Mutating an antibody Fv against a bacterial ribonuclease P protein

The target was the protein component of ribonuclease P, the enzyme that trims precursor tRNAs, from a Planctomycetaceae bacterium. Its binding site combined a stretch rich in arginine and lysine, a hydrophobic patch on the beta strands, and a helix face bearing tyrosines.

Target sequence: MTQRFLFRPHQRLRTAADYQLVYDAGFRAGDQTLLVFVRPNGLDWSRLGTSVSRKHGNSVVRHRLKRWIREAFRLQQFDLPVGYDLIVIPRQGNIASQEEVHRALPFVVKRAIKRIPASDQSASSNND

Starting Fv: VH: EVQLVESGGGLVQPGGSLRLSCAASGFRIFPADMHWVRQAPGKGLEWVASIYGVLGSTSYADSVKGRFTISADTSKNTAYLQMNSLRAEDTAVYYCARDADEDNPLDDEDYWGQGTLVTVSS VL: DIQMTQSPSSLSASVGDRVTITCRASQSTNDEVAWYQQKPGKAPKLLIYSDTNLASGVPSRFSGSRSGTDFTLTISSLQPEDFATYYCQQEGAYVFTFGQGTKVEIK

Computed backbone of the complex, before any changes:
């Protein structure tokens, strides 16, 4: 099977209801680069949402940060746990590079998932 | 529908305190970014304070720093402005507002309350 | 600290006129500008954000632009409902400075 690093519409977290479910669940972790909220979604794939707003910078900075997060997800999707909705939020301050975001994403996502109680992880997770 | 309703305004003597409330409905105050903006009678708009819901940080205008405290209570879905050491120049209509976030469908438009009047007078 | 100076402070115009309001930052900045409309006794209403983006439900006769430290709101053909006070706001990360306002009155 040839891996294709696509970011298709069904991999996007899109609706207000879905964002609210992730935030209400409250499972999160962060480091100096990213803050990530996660929720089991019951699907065979993970979905990505971002939250980048005026506090992160002007429109040029915000578009760049969103692009870096989407690329980090797209390029690492086969190494990330599947079956989760993710909301990824850049920390305020000096995120200097795409590589910084790329390196941080899998680490922070996996830590956030470890916060989910075993009872909440029923059909959506098959990772160790 | 999204609504913001300010309350807690009134008449207070100089040096007194008030706590303003901004009750939100139709959306969750966490993770929203919330602001207080005031307008003295016949004057322009003045930003007062902001609280950034997810990150938890706050910021204040120099004119109120050290006297005012913005906060939020997610269980009550309400933002607050604690105003201490009030002065005559704090007399204004106080609006709360939610910031827009173009990526987040929960926060895709800004919203303002109708304001609450604070009068600081002897 | 950056000041936002609006000009003119007031203007008189007729229905159908092209109206231009300028907001100038006191020093160079990468921050963007929002524009608000306020009618007497009402809360402000967002018109333009991030210099040029029209807010939802706002008529296309409103537009925003930027040149250096000058930010401009243009109303291409003034309508009766456009007589109001207009404010620019600098959108900084932790500081949100309003201009003094521009009152647009019927001539």
């Amino acid at each position: 099977m040839t891996q294709r690093f696509l970011f298709r519409p069904h991999q996007r977290l899109r609706t207000a209801a879905d964002y609210q479910l992730v935030y209400d669940a409250g499972f999160r972790a962060g480091d100096q680069t990213l803050l990530v909220f996660v929720r089991p979604n019951g699907l065979d794939w993970s979905r990505l949402g971002t939250s980048v707003s005026r506090k992160h910078g002007n429109s040029v900075v915000r578009h760049r940060l969103k692009r870096w997060i989407r690329e980090a997800f797209r390029l690492q999707q086969f190494d990330l746990p599947v079956g989760y909705d993710l909301i990824v939020i850049p920390r305020q301050g000096n995120i200097a590079s795409q590589e910084e975001v790329h390196r941080a994403l899998p680490f922070v996502v996996k830590r956030a998932i470890k916060r989910i109680p075993a009872s909440d992880q029923s059909a959506s997770s098959n990772n160790d | 529908e999204v609504q913001l309703v300010e309350s807690g305004g009134g008449l207070v003597q100089p040096g007194g305190s008030l706590r303003l409330s901004c009750a939100a409905s139709g959306f969750r105050i966490f993770p929203a970014d919330m602001h207080w903006v005031r307008q003295a009678p016949g004057k322009g708009l003045e930003w007062v304070a902001s609280i950034y819901g997810v990150l938890g940080s706050t910021s204040y205008a120099d004119s109120v720093k050290g006297r005012f405290t913005i906060s939020a209570d997610t269980s009550k879905n309400t933002a607050y402005l604690q105003m201490n050491s009030l002065r005559a120049e704090d007399t204004a209509v106080y609006y709360c507002a939610r910031d827009a976030d173009e990526d987040n469908p929960l926060d895709d438009e800004d919203y303002w309350g109708q304001g609450t009047l604070v009068t600081v007078s002897s | 600290d950056i000041q936002m100076t609006q000009s003119p402070s007031s203007l008189s115009a007729s229905v159908g006129d092209r109206v231009t309001i300028t907001c100038r930052a006191s020093q160079s900045t990468n921050d963007e500008v929002a524009w608000y409309q306020q009618k007497p006794g009402k809360a402000p209403k967002l018109l333009i954000y991030s210099d040029t983006n029209l807010a939802s439900g706002v008529p296309s006769r409103f537009s925003g632009s930027r040149s250096g430290t000058d930010f401009t709101l243009t109303i291409s053909s003034l309508q009766p409902e456009d007589f109001a006070t207009y404010y620019c706001q600098q959108e900084g990360a932790y500081v949100f400075t309003f201009g003094q306002g521009t009152k647009v009155e019927i001539k």

All structures and effects here were computed, and none was measured at the bench. Binder residues carry H: or L: for the heavy or light chain, while target residues have no prefix. Numbering is sequential along each chain and follows no antibody scheme.

The first mutant was H:Leu106Met in CDR-H3, where the leucine lay against Ala16, Tyr19 and Tyr23 on the target helix. It was predicted to bind about as well as the running best, then the starting design. Methionine kept those partners and reached Gln20, while H:Phe30 lost touch with Tyr23. Either hydrophobic side chain seemed adequate, and leucine stayed.

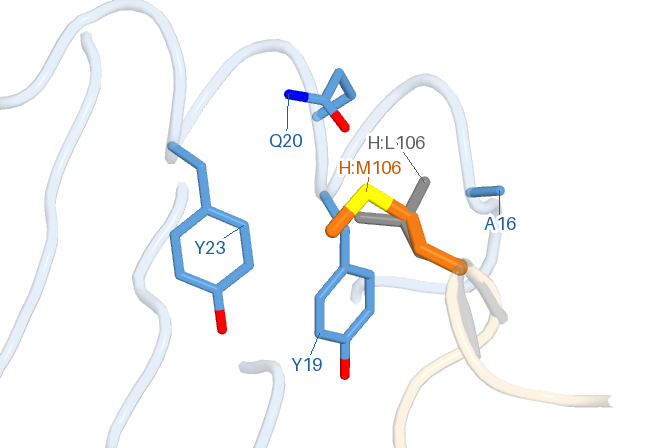
H:Leu106Met, with the old side chain in gray, the new one in orange, and target residues Ala16, Tyr19, Gln20 and Tyr23 in blue. These views use one predicted model apiece and draw its polar contacts as dashes; some don't hold up in repeat predictions, and the text doesn't count them.

H:Tyr52Glu replaced a CDR-H2 ring that rested on Lys55. With this mutation, the binder was expected to fall far short of the running best. No reliable pose emerged, so any explanation is tentative, but an acid near the lysine was apparently no substitute for tyrosine.

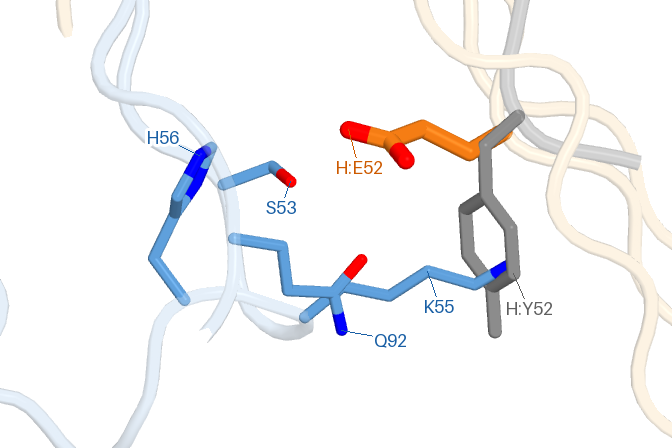
H:Tyr52Glu with target residues Ser53, Lys55, His56 and Gln92.

H:Asp33Glu lengthened a CDR-H1 acid that formed a salt bridge with Lys55. Honestly, this mutant looked like an improvement in the predictions. Glutamate traded the bridge for packing against Lys55 and a hydrogen bond to the Arg54 backbone. Some packing was lost elsewhere, but hydrogen bonds appeared from H:His35 to Arg54, H:Ser50 to Lys55 and H:Tyr52 to Ser51. The extra reach probably allowed a better polar network, and this became the running best.

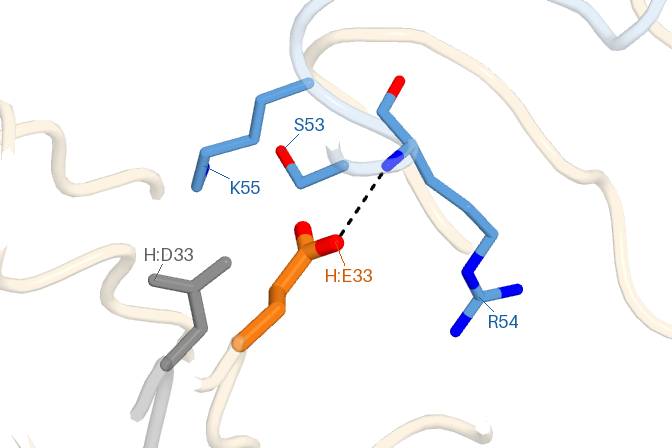
H:Asp33Glu with target residues Ser53, Arg54 and Lys55.

L:Glu32Asn changed a CDR-L1 residue that sat against Asn58 and Ser59, hydrogen bonding to the serine's side chain and backbone. The variant was predicted to bind far less avidly than the running best. It could not be placed with confidence, perhaps because a shorter, neutral amide held Ser59 poorly.

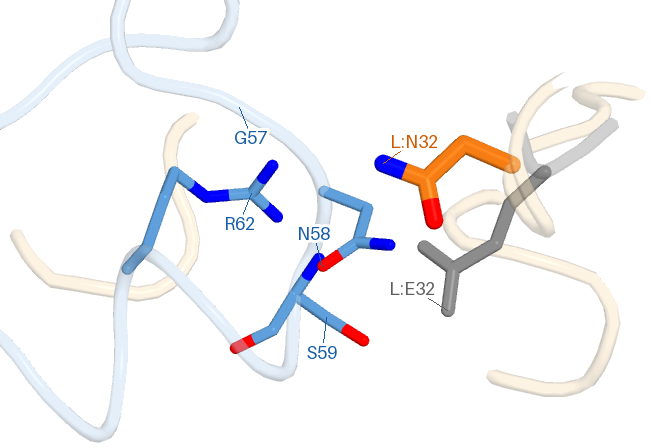
L:Glu32Asn laid onto the earlier design's pose, with target residues Gly57, Asn58, Ser59 and Arg62.

L:Glu32Leu put a hydrophobic side chain in place of that same partner of Asn58 and Ser59. With leucine there, the binder was expected to underperform the running best. Leucine still touched Ser59 but made no hydrogen bonds to it, which likely explained the cost.

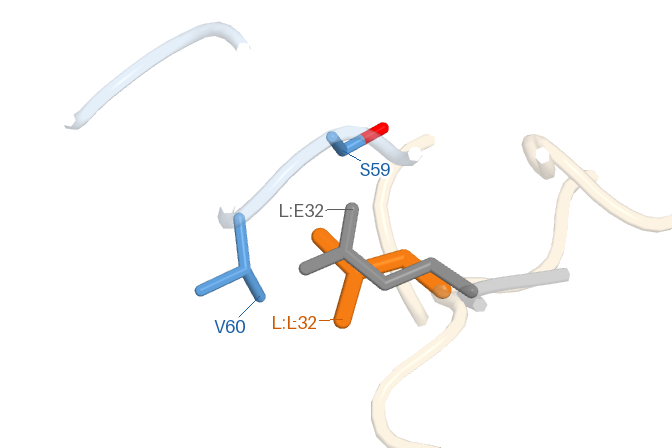
L:Glu32Leu, with the old binder laid onto the new pose, beside target residues Ser59 and Val60.

L:Tyr94Asp replaced a CDR-L3 tyrosine that by then only grazed Gln92. In the models, it looked like a step forward. Aspartate found no lasting target contact, and H:Asp103 lost a hydrogen bond to the Val52 backbone, so the contacts did not explain the gain. Added negative charge near a basic surface may have helped. The mutation joined H:Asp33Glu in the running best.

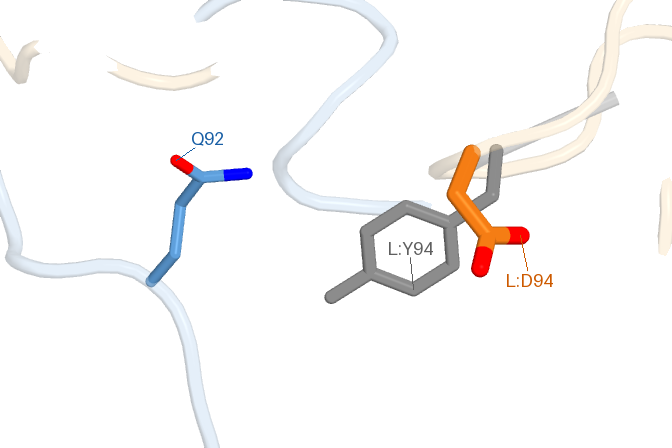
L:Tyr94Asp with target residue Gln92.

L:Glu32Asp shortened the acid facing Asn58 and Ser59. This variant was predicted to bind about as avidly as the running best. Aspartate preserved the hydrogen bonds to the Ser59 side chain and backbone. Set beside asparagine and leucine, it suggested that the carboxylate mattered more than length. Glutamate was retained.

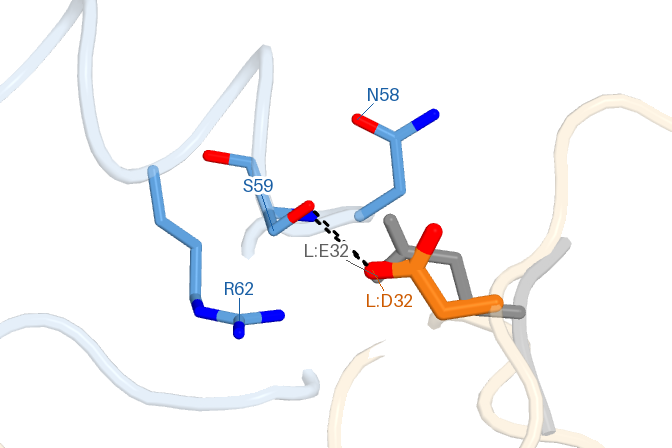
L:Glu32Asp with target residues Asn58, Ser59 and Arg62.

L:Glu91Gln neutralized a CDR-L3 residue that lay along Arg54 and formed a salt bridge with it. With glutamine included, the binder was expected to track the running best closely. The amide kept the packing and hydrogen bonded to Arg54, although L:Gln89 lost its bond to Arg54 and L:Ser50 its bond to Arg62. A neutral polar partner seemed sufficient here, but the mutation was not kept.

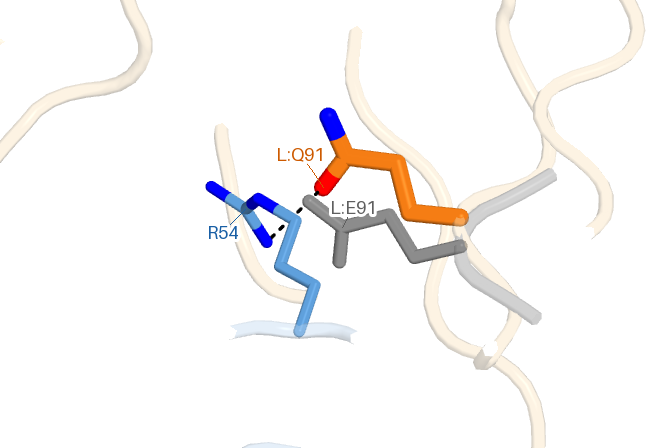
L:Glu91Gln with target residue Arg54.

H:Ala100Leu enlarged a CDR-H3 residue that had no consistent contact with the target. Honestly, the prediction looked like a wash. Leucine found no partner either, and although H:Asp103 picked up Thr50 and Ser51, H:Glu33 slipped off Ser53. The added bulk apparently had little to work with, so alanine stayed.

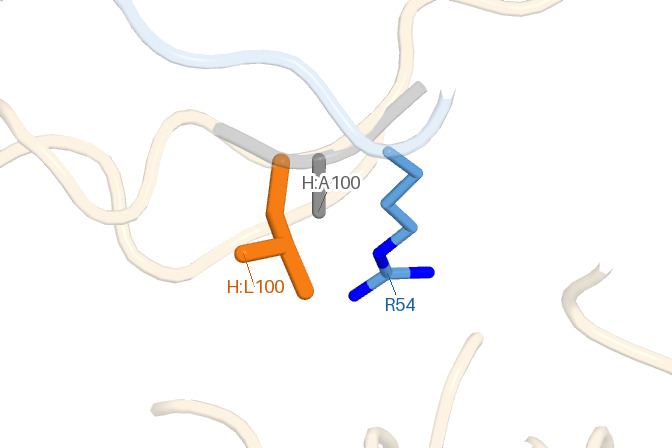
H:Ala100Leu with target residue Arg54.

H:Ser57Pro replaced a CDR-H2 serine that hydrogen bonded to Gln92. The variant was computed to bind much more weakly than the running best, and it gave no trustworthy pose. Proline lacks both the hydroxyl and the backbone NH and restricts backbone angles, so it may have distorted the loop.

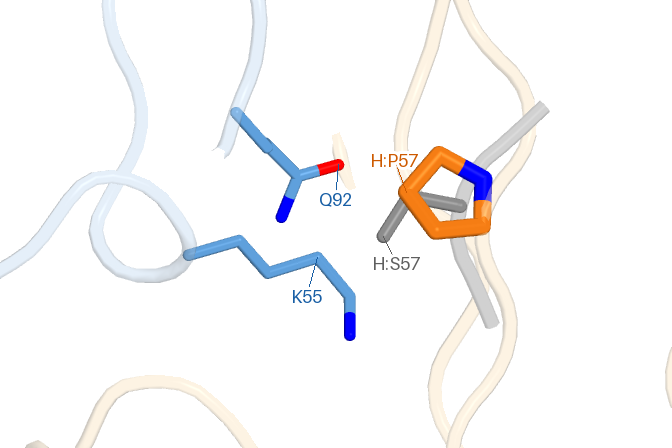
H:Ser57Pro laid onto the earlier design's pose, with target residues Lys55 and Gln92.

H:Tyr52Ala trimmed a side chain that now hydrogen bonded to Ser51 and nestled against Ser53, Lys55 and His56. With alanine there, the binder was expected to trail the running best by a wide margin. Of those contacts only Lys55 remained, and H:Glu33 lost its hold on Ser53 and the Arg54 backbone. The tyrosine probably supported its neighbors as well as filling space.

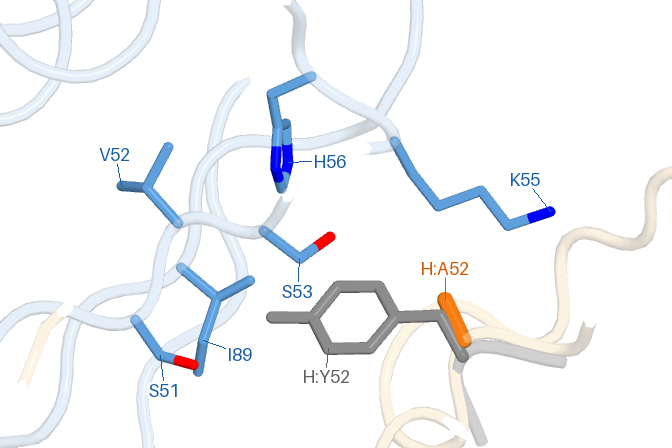
H:Tyr52Ala with target residues including Ser51, Ser53, Lys55 and His56.

H:Val54Pro altered a CDR-H2 residue that touched Phe37 and Ile89 on the strands. This mutant looked like an improvement in the models. Proline lay against Leu35 and Ile89, and its backbone hydrogen bonded to Arg91. H:Phe30 gained Leu35 and the target's Arg28, while the binder's H:Arg28 moved from Gln20 to Tyr23 and H:Tyr52 lost its bond to Ser51. Proline may have fixed the loop in a shape that suited the strands. It was carried forward with H:Asp33Glu and L:Tyr94Asp.

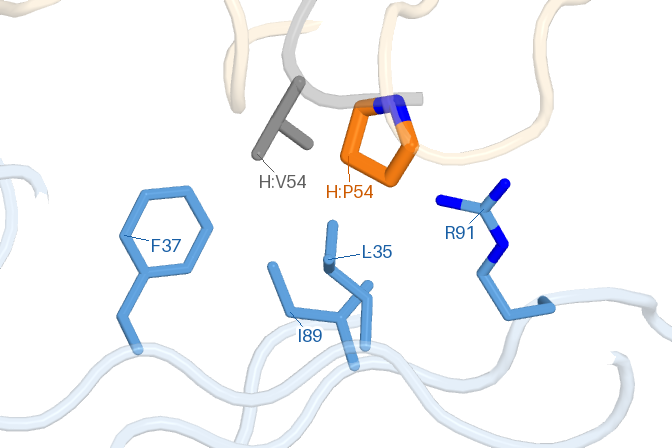
H:Val54Pro with target residues Leu35, Phe37, Ile89 and Arg91.

H:Phe30Leu swapped out the CDR-H1 ring that spanned the target's Arg28, Leu35 and Phe37. The variant was predicted to bind far less avidly than the running best. Leucine reached only Phe37, and H:Pro54 lost both Leu35 and its bond to Arg91. The broad ring and the proline appeared to seat together on this patch.

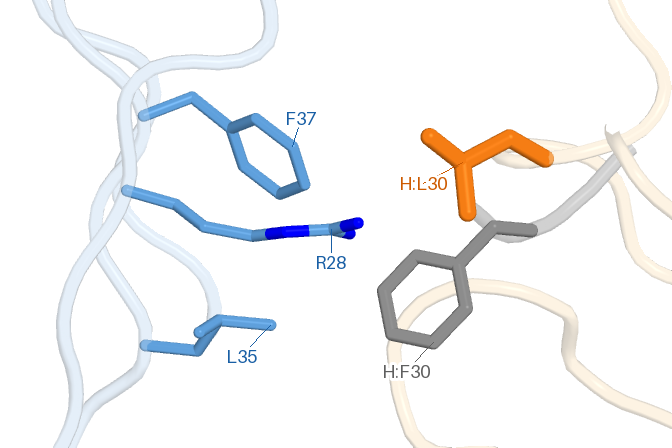
H:Phe30Leu with target residues Arg28, Leu35 and Phe37.

L:Glu32Asn was then tried on the updated running best, where glutamate still touched Asn58 and hydrogen bonded to Ser59. With this mutation included, the binder was expected to underperform badly. Once more there was no dependable pose. Since the similarly sized aspartate had been tolerated, the missing charge was the likeliest cause.

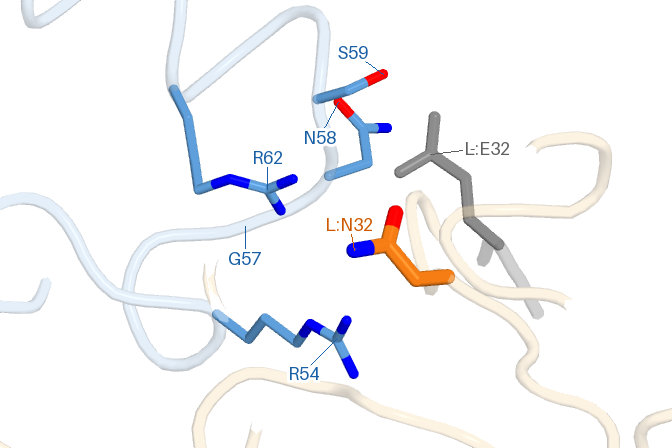
L:Glu32Asn with target residues Arg54, Gly57, Asn58, Ser59 and Arg62.

H:Tyr52Phe removed the hydroxyl from the ring lying against Ser53, Lys55 and His56. Honestly, the prediction looked like a big step backward. Phenylalanine kept those partners and added Ile89, and the tyrosine's bond to Ser51 was already gone, so local contacts did not explain the drop. H:Phe30 did shift from the target's Arg28 and Leu35 to Tyr23, hinting that the hydroxyl helped position the surrounding loops.

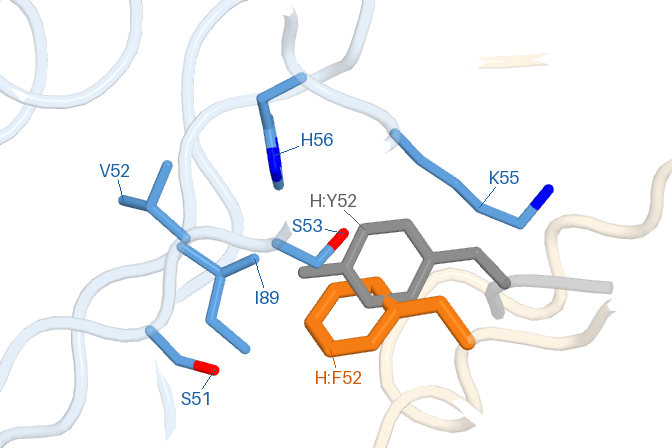
H:Tyr52Phe with target residues including Ser53, Lys55, His56 and Ile89.

H:Pro54Ile exchanged the residue that touched Leu35 and Ile89 and bonded through its backbone to Arg91. This variant was predicted to bind less avidly than the running best. Isoleucine contacted Tyr23, Phe37 and Ile89, as the starting valine had, but the Arg91 bond vanished and H:Phe30 let go of the target's Arg28 and Leu35. Extra bulk apparently could not replace proline's geometry.

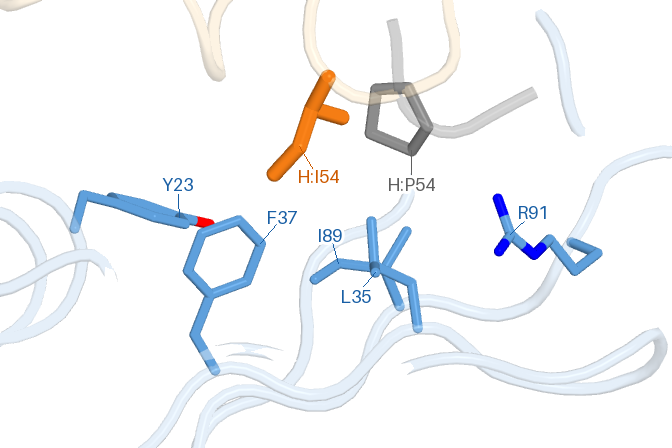
H:Pro54Ile with target residues Tyr23, Leu35, Phe37, Ile89 and Arg91.

H:Pro54Ala put a methyl group where proline met Leu35, Ile89 and Arg91. With alanine included, the binder was expected to fall far behind the running best. It merely brushed Leu35 and Ile89 and lacked the Arg91 bond, while H:Leu55 came away from Lys55 and His56. Alanine probably gave up both loop shape and hydrophobic bulk, whereas valine and isoleucine at least supplied the bulk.

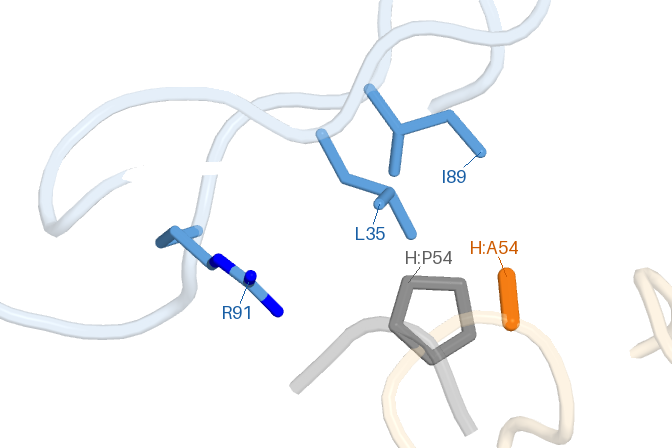
H:Pro54Ala with target residues Leu35, Ile89 and Arg91.

The best design overall combined H:Asp33Glu, H:Val54Pro and L:Tyr94Asp. It was predicted to bind far better than the starting Fv, and its interface was modelled with confidence.

Final Fv: VH: EVQLVESGGGLVQPGGSLRLSCAASGFRIFPAEMHWVRQAPGKGLEWVASIYGPLGSTSYADSVKGRFTISADTSKNTAYLQMNSLRAEDTAVYYCARDADEDNPLDDEDYWGQGTLVTVSS VL: DIQMTQSPSSLSASVGDRVTITCRASQSTNDEVAWYQQKPGKAPKLLIYSDTNLASGVPSRFSGSRSGTDFTLTISSLQPEDFATYYCQQEGADVFTFGQGTKVEIK

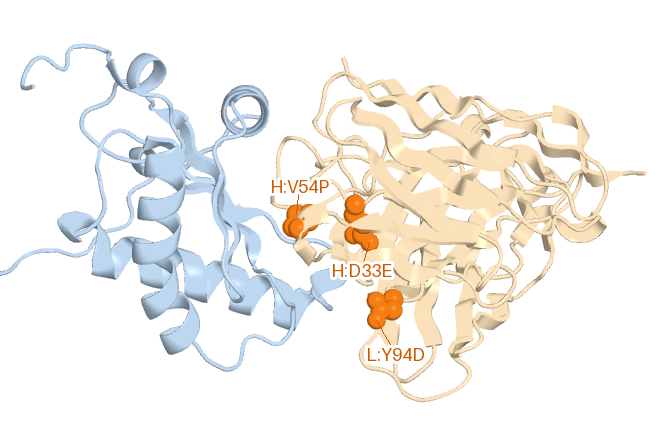
The final complex, with the target in pale blue, the binder in pale orange, and the side chains changed by H:Asp33Glu, H:Val54Pro and L:Tyr94Asp as orange spheres.

For this target, the predictions favored surrounding Arg54 and Lys55 with acidic and polar groups, including the longer acid at H:33 and the salt bridge from H:Asp99 to Arg54. They called for tyrosine at H:52, hydroxyl included, and a carboxylate of either length at L:32 to hold Ser59. On the hydrophobic strands they preferred phenylalanine at H:30 alongside proline at H:54. Aspartate was favored over tyrosine at the peripheral L:94, while L:91 accepted glutamine, H:106 methionine and H:100 leucine without predicted gain.

The models argued against neutral residues at L:32, replacing H:Tyr52, shrinking H:Phe30 or H:Pro54, and proline at H:57. Neither negative charge nor rigidity was favored everywhere: an acid helped at L:94 but hurt at H:52, and proline helped at H:54 but hurt just three residues along the same loop.